Tuning a nanobody against a TNase-like protein

The target is a TNase-like domain-containing protein from Rhodospirillales, and the sequence used here may be just one domain of it. Its binding site consists mostly of beta strands, with a few loop residues alongside.

Target sequence: MIDGDTIEIHGTRIRLFGIDAPEGRQLCKDASGKDYRCGQKAAFALADHIGAGTVSCDARDIDRYGRTVAVCHLGAEDLNAWMVAQGWAVAYRHYSKDYVQQEDTAKSAKLGVWAGSFEWPWDWRHNN

Starting nanobody (VHH): QVQLVESGGGLVQAGDSLRLACAASGITGPIEIFGWFRQAPGKEREYIARILISDGKTYYADSVKGRYTISRDNAKNTAYLQMNSLKPEDTANYYCAAVVRVRGSGIRIPPNYWGQGTQVTVSS

A model of the two together, with the target as the first chain:
Amino acid sequence: MIDGDTIEIHGTRIRLFGIDAPEGRQLCKDASGKDYRCGQKAAFALADHIGAGTVSCDARDIDRYGRTVAVCHLGAEDLNAWMVAQGWAVAYRHYSKDYVQQEDTAKSAKLGVWAGSFEWPWDWRHNN
Amino acid sequence: QVQLVESGGGLVQAGDSLRLACAASGITGPIEIFGWFRQAPGKEREYIARILISDGKTYYADSVKGRYTISRDNAKNTAYLQMNSLKPEDTANYYCAAVVRVRGSGIRIPPNYWGQGTQVTVSS
């Protein structure tokens, strides 16, 4: 597991389609205003959720870095949607509106990064 | 094992055309995507084209749109890149990539593979 929107299994790196997670070095503020490594926590949440289960991915594209871009499932569960619904990724609206509803729900419930404050991952990448 | 081999590179004059081929061998499942990338000396690798095998939908980078055409021959497990109106700035190593489904217990992630590249040099 590299970060919350990229997984690696048997040497294959998969970028999760339509979502954007905090970078591995990115810090967020929790509900009490304290810094935490939200990118790392997002990656751990995904890894813990997968556990020993079988992940199946359907390819949607190859990105400019040569990674497969896919929607991944744990059984019937869409993991891309799960990441957004738990507040560990945001909907990447430039590429897809598929996950906007999950994002709205996570924001309203103050889950994951929505429990405090954070810089949007694409803005963080541009500023760091 | 899956291997991708590019061919068709070489030295050409500005304004010429060239057709690259990428042949896949050692396949145990269907190819899902073919892509073409290029890298000029001292520059980052550039994503230039890809084709989705299921429906034939294509993508082209703005730098090559209208001049390059990606296609495939499913019977030969081969992708092609037709490059027209070549310019000196198209000089690069051209790489093929493919996403290939591999069937296996507990592994349902289609791996990707890369060729070794073929050099295209366009002189003015």
């Amino acid at each position: 597991m590299i970060d919350g929107d990229t997984i690696e299994i048997h040497g294959t790196r998969i970028r999760l389609f339509g979502i954007d997670a905090p970078e591995g070095r990115q810090l967020c503020k929790d509900a009490s205003g304290k810094d935490y490594r939200c990118g790392q926590k997002a990656a751990f949440a995904l890894a813990d959720h997968i556990g020993a289960g079988t992940v199946s991915c359907d390819a949607r594209d190859i990105d400019r870095y040569g990674r497969t871009v896919a929607v991944c499932h744990l059984g019937a569960e869409d993991l891309n949607a799960w990441m957004v619904a738990q507040g560990w990724a945001v909907a990447y609206r430039h590429y897809s509106k598929d996950y906007v509803q999950q994002e709205d729900t996570a924001k309203s419930a103050k889950l994951g990064v929505w429990a405090g404050s954070f810089e949007w991952p694409w803005d963080w990448r541009h500023n760091n | 094992q899956v291997q991708l081999v590019e061919s068709g590179g070489g030295l050409v004059q500005a304004g010429d055309s060239l057709r690259l081929a990428c042949a896949a061998s050692g396949i145990t499942g269907p190819i899902e995507i073919f892509g073409w990338f290029r890298q000029a000396p001292g520059k980052e690798r550039e994503y230039i084209a890809r084709i989705l095998i299921s429906d034939g939908k294509t993508y082209y980078a703005d730098s090559v749109k209208g001049r390059y055409t990606i296609s495939r021959d499913n019977a030969k497990n081969t992708a092609y890149l037709q490059m027209n109106s070549l310019k000196p700035e198209d000089t690069a190593n051209y790489y093929c990539a493919a996403v290939v489904r591999v069937r296996g217990s507990g592994i349902r992630i289609p791996p990707n593979y890369w060729g070794q590249g073929t050099q295209v040099t366009v002189s003015s």

The nanobody's framework and its binding loops, the CDRs, gather around the target stretch from Asp61 to Thr68. CDR3 also runs along target Thr54 to Asp58 and reaches residues between target Ile9 and Ile14. Numbering is sequential along each chain, with no antibody scheme, and residues belong to the nanobody unless marked as the target's.

All structures and binding effects here are computed predictions, not laboratory measurements. Each design applies its swaps to the current lead, the best design so far, and is compared with it.

1. What does p.Ile33Tyr + p.Leu52Phe do to the starting nanobody? Ile33 in CDR1 rests against target Ala59, Asp61 and Ile62, while Leu52 in CDR2 only grazes target Arg60. Result: Predicted binding is weaker, and both swaps are dropped. No reliable bound structure emerges. The larger aromatic rings may crowd the interface, but this design cannot separate their effects.

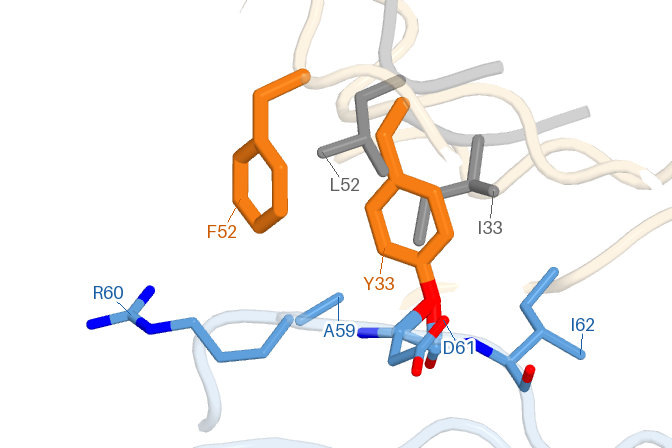
The p.Ile33Tyr + p.Leu52Phe swaps near target Ala59 to Ile62, with old side chains in gray, new ones in orange and target residues in blue. Here and below, any dashes link polar atoms that lie close in one sampled model; only those that persist from model to model count as bonds in the text.

2. How does p.Glu32Val fare? Glu32 in CDR1 makes only marginal contact with target Ala59. Result: The design is predicted to bind more tightly and becomes the current lead. Val32 is just as peripheral. Elsewhere, Tyr47 gains contact with target Asp63 and Arg50 with target Ile62, while Arg101 loses its hydrogen bond to the backbone of target Cys57. Removing a negative charge near an acidic stretch of the target may help, though the valine's own contacts do not explain the gain.

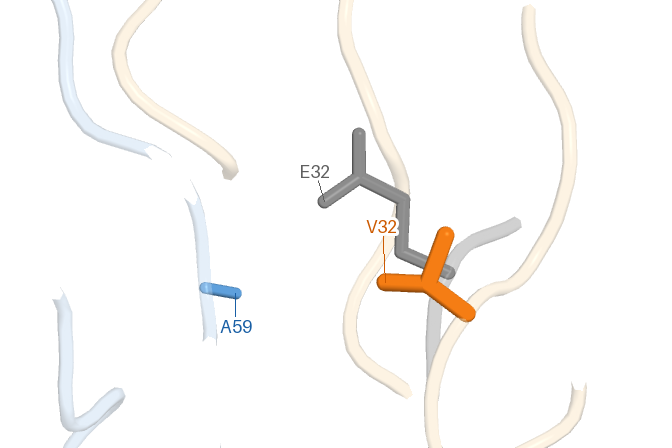
The p.Glu32Val swap beside target Ala59.

3. What happens with p.Val99Thr? Val99 in CDR3 sits against target Ile62. Result: Predicted affinity decreases sharply, so valine stays. The nanobody cannot be placed on the target with confidence. Threonine is nearly the same shape as valine but replaces a methyl with a hydroxyl, which suggests that this spot needs a nonpolar surface.

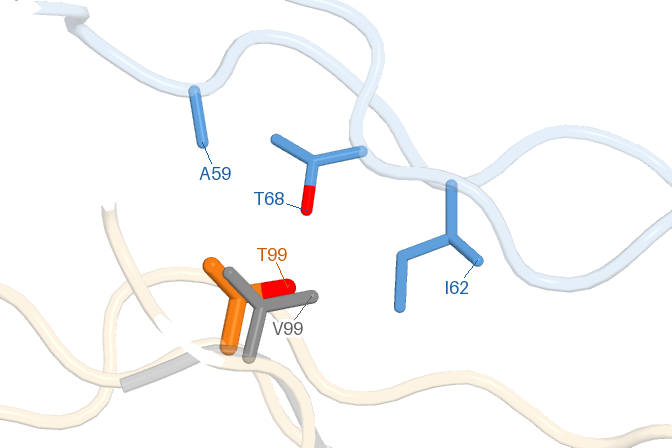
The p.Val99Thr swap with target Ala59, Ile62 and Thr68.

4. What is the effect of p.Pro110Phe? Pro110 in CDR3 touches target Cys57 and Ala59. Result: Predicted binding is about the same, and the swap is not kept. Phenylalanine retains those contacts, adds target Asp58 and Thr68, and hydrogen bonds to the latter through its backbone. Among other shifts, Arg108 gains a salt bridge to target Asp58 but loses its backbone pairing with target Cys57, and Arg45 loses its hydrogen bond to target Tyr65. The gains and losses plausibly cancel.

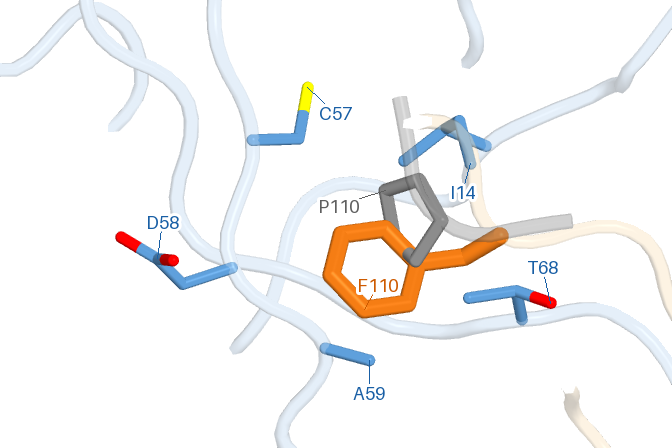
The p.Pro110Phe swap among target Ile14, Cys57, Asp58, Ala59 and Thr68.

5. What follows from p.Arg50Ser? Arg50 in CDR2 forms a salt bridge with target Asp61 and lies against both it and target Ile62. Result: This design is predicted to bind far more weakly and is set aside. It yields no dependable model of the complex. Serine is short and uncharged, so losing the salt bridge is the likely cause.

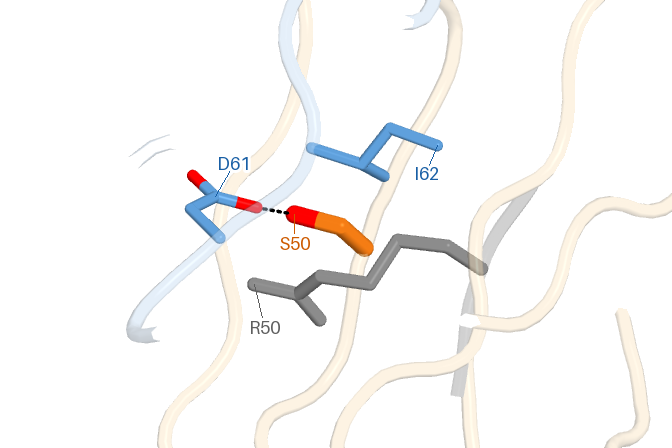
The p.Arg50Ser swap beside target Asp61 and Ile62.

6. How does the interface respond to p.Val99Glu? The CDR3 valine makes a hydrophobic contact with target Ile62. Result: The swap is expected to reduce affinity greatly and is discarded. The bound position is uncertain. Burying a charge against isoleucine is costly, and together with threonine, glutamate points to a poor tolerance for polar groups here.

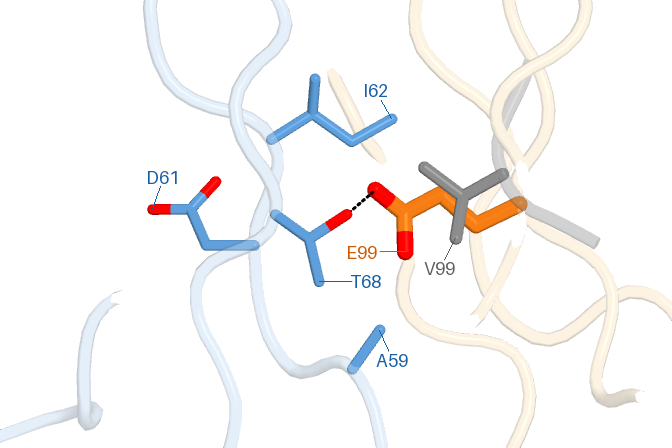
The p.Val99Glu swap with target Ala59, Asp61, Ile62 and Thr68.

7. What does p.Ile33Phe do on its own? In the current lead, Ile33 of CDR1 meets target Asp61 and Ile62. Result: Predicted binding is much weaker, and isoleucine remains. There is no trustworthy structure to inspect. Since phenylalanine is also hydrophobic, size or shape is the probable problem, which would fit the earlier design containing Tyr33.

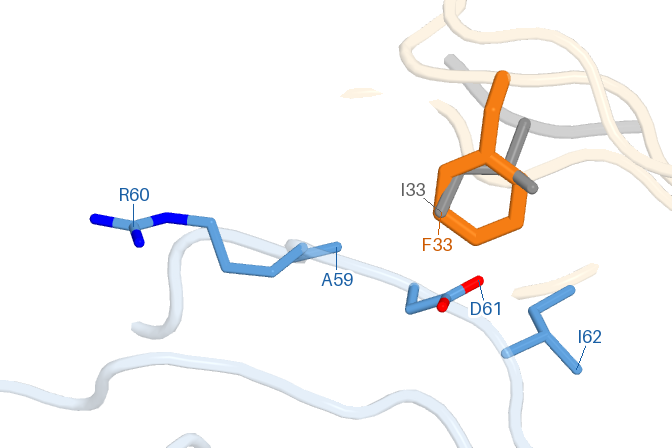
The p.Ile33Phe swap near target Ala59, Arg60, Asp61 and Ile62.

8. What comes of p.Arg108Asn + p.Asn112Met, both in CDR3? Arg108 touches and hydrogen bonds to target Ser56, and pairs backbone to backbone with target Cys57. Asn112 hydrogen bonds to target Thr68 and the backbone of target Gly66. Result: Predicted affinity increases greatly, making this the current lead. Asn108 keeps the backbone pairing and adds hydrogen bonds to the backbone of target Val55, which Gly106 now pairs with too. Met112 lies across target Ile62, Gly66, Arg67 and Thr68. Meanwhile, Phe37 loses contact with target Arg64, and Arg50 with target Ile62. Longer backbone pairing and broader packing could both contribute, so neither swap can take sole credit.

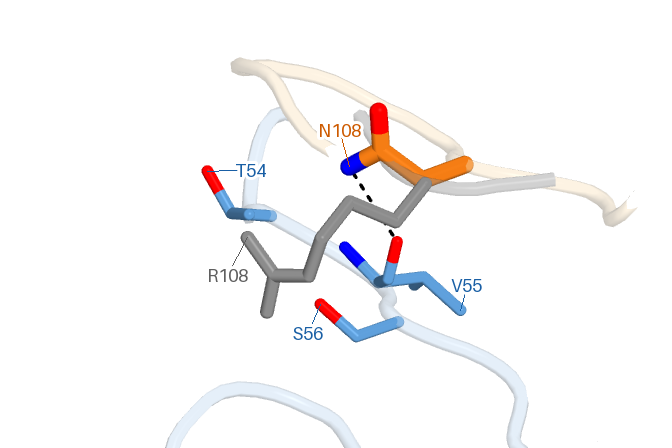
The p.Arg108Asn swap near target Thr54, Val55 and Ser56, with the old binder laid onto the new pose.

9. Where does p.Pro111Glu take the design? Pro111 in CDR3 just brushes target Thr12. Result: The swap is expected to enhance affinity and joins the current lead. Glu111 has no lasting contact with the target, but its neighbors shift. Ile107 leaves target Ile9 for target Thr54 and Ser56, and the Asn108 backbone gains a hydrogen bond to that serine. Gly106 loses its pairing with target Val55, and Ile33 its contact with target Ala59. The benefit is probably indirect, perhaps because removing proline's ring lets the loop settle differently.

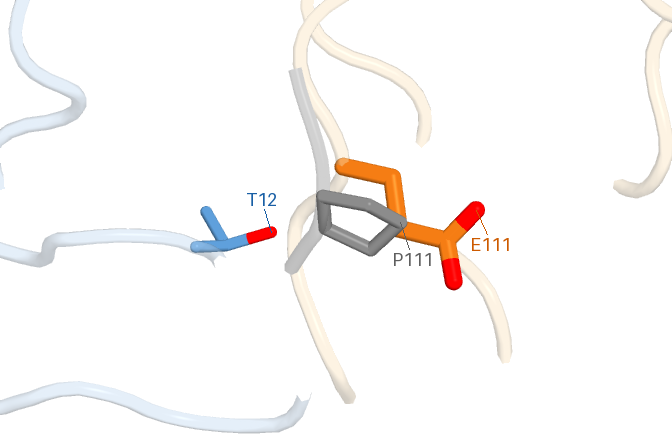
The p.Pro111Glu swap with target Thr12.

10. How does p.Leu52Phe behave alone? Leu52 in CDR2 scarcely reaches target Arg60. Result: The design is predicted to bind more weakly, so leucine stays. Phe52 makes fuller contact with target Arg60, and Tyr47 gains a hydrogen bond to target Asp61. These contacts do not explain the loss, a reminder that touching more of the target need not help.

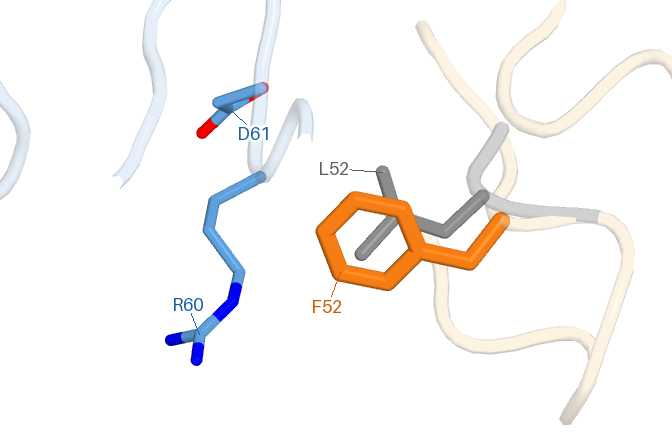
The p.Leu52Phe swap beside target Arg60 and Asp61.

11. What happens with p.Arg50Tyr? The CDR2 arginine still holds its salt bridge to target Asp61. Result: Predicted affinity decreases steeply, and the swap is rejected. Tyrosine leans on target Asp61, and Ile33 gains contact with target Ala59 and Arg60, but the salt bridge is gone. With both a small and a large neutral replacement faring badly, positive charge appears to be what matters.

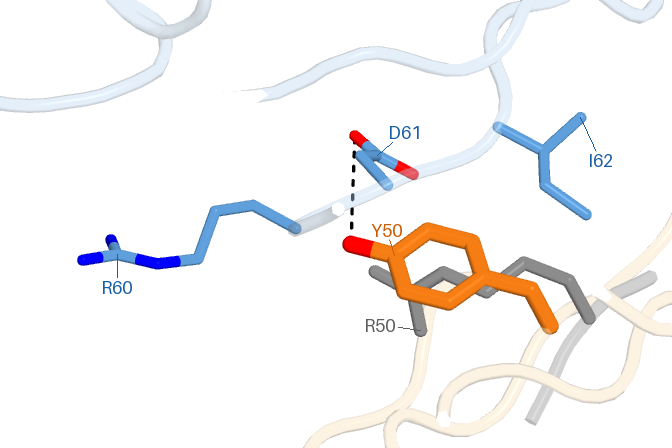
The p.Arg50Tyr swap with target Arg60, Asp61 and Ile62.

12. What does p.Ile107Val do? Ile107 in CDR3 lies against target Thr54 and Ser56. Result: Predicted binding is essentially unchanged, and the current lead stands. Valine reaches the same residues, suggesting that isoleucine's extra carbon adds little.

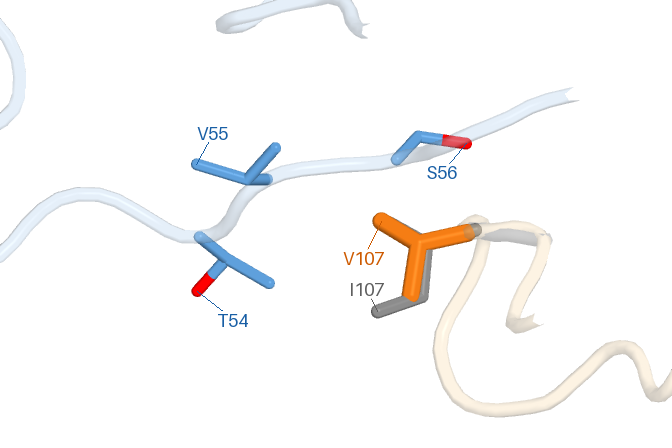
The p.Ile107Val swap near target Thr54, Val55 and Ser56.

13. How does p.Leu52Ile + p.Pro110Thr compare? Leu52 in CDR2 skims target Arg60, while Pro110 in CDR3 nestles against target Ile14, Cys57 and Thr68. Result: Predicted binding is far weaker, and neither swap is kept. Ile52 only grazes target Arg60 and Asp61. Thr110 hydrogen bonds to the backbone of target Cys57 but loses proline's packing. Ile109 also lets go of target Ile9, although Arg50 regains target Ile62 and the Met112 backbone bonds to target Thr12. Lost nonpolar contact at position 110 would fit the tolerance for phenylalanine there, but position 52 may share the blame.

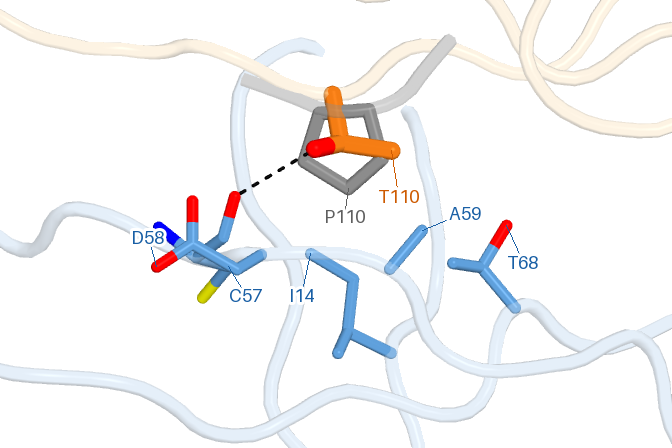
The p.Pro110Thr swap among target Ile14, Cys57, Asp58, Ala59 and Thr68.

14. What is the effect of p.Phe34Tyr? Phe34 in CDR1 has no persistent contact with the target. Result: Predicted affinity stays about level, so phenylalanine is retained. Tyrosine makes no stable contact either, which is probably why its added hydroxyl matters little.

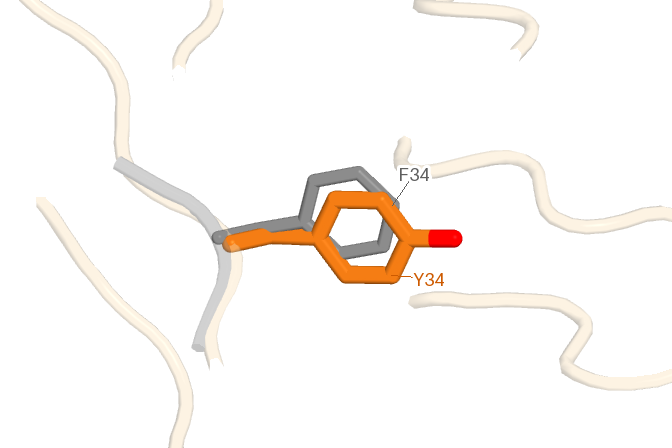
The p.Phe34Tyr swap, with no target residue close enough to draw.

15. What comes of p.Asn108Val? Asn108 in CDR3 hydrogen bonds to target Ser56 and Cys57 through its backbone, and to target Asp58 through its side chain. Result: The design is predicted to bind about as tightly, and asparagine stays. Valine preserves the backbone bonds and loses the bond to target Asp58, which forms a salt bridge with Arg101 instead. The backbone seems to matter more than the side chain here, though the new salt bridge may be compensating.

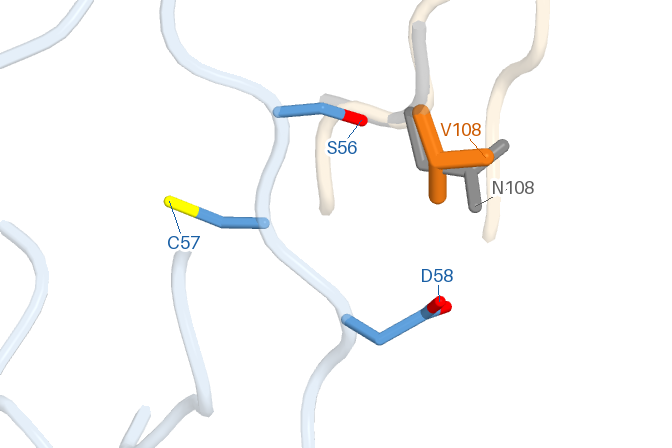
The p.Asn108Val swap beside target Ser56, Cys57 and Asp58.

The best overall is design 9, carrying p.Glu32Val + p.Arg108Asn + p.Pro111Glu + p.Asn112Met. It is predicted to bind far more tightly than the starting nanobody, and its interface is modelled with confidence.

Final nanobody: QVQLVESGGGLVQAGDSLRLACAASGITGPIVIFGWFRQAPGKEREYIARILISDGKTYYADSVKGRYTISRDNAKNTAYLQMNSLKPEDTANYYCAAVVRVRGSGINIPEMYWGQGTQVTVSS

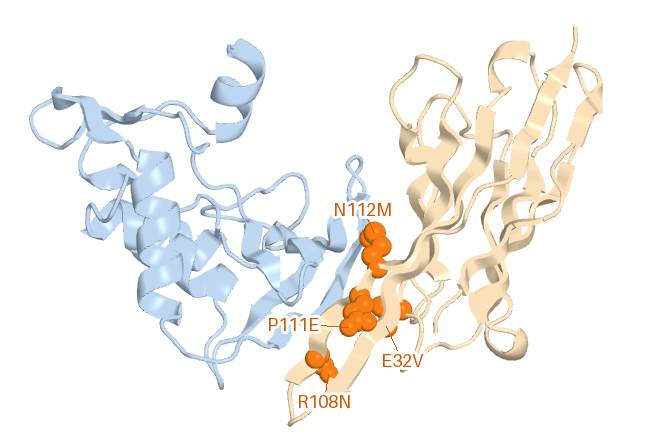
The whole final complex, with the target in pale blue, the binder in pale orange and side chains that differ from the start as orange spheres.

So what does this target want from a binder? The predictions favor a snug, largely nonpolar surround for target Ile62, supplied by Ile33, Phe37, Tyr47, Val99 and Met112. Beside it, they favor a positive charge, Arg50, facing target Asp61. Framework residues Arg45 and Trp114 add contacts at target Tyr65 and Gly66, though no swap tests them.

Along CDR3, the predictions favor backbone pairing with target Cys57, with asparagine or valine at position 108. Nonpolar side chains flank it: isoleucine or valine at 107, the untested Ile109 against target Ile9 and His10, and proline or phenylalanine at 110. Val32 and Glu111 are favored despite little direct contact, while the support for Met112 comes only from a paired swap.

The predictions argue against aromatic rings at position 33, phenylalanine at 52, polar or charged residues at 99 and neutral replacements at 50. Threonine at 110 is also suspect, although its effect is never isolated.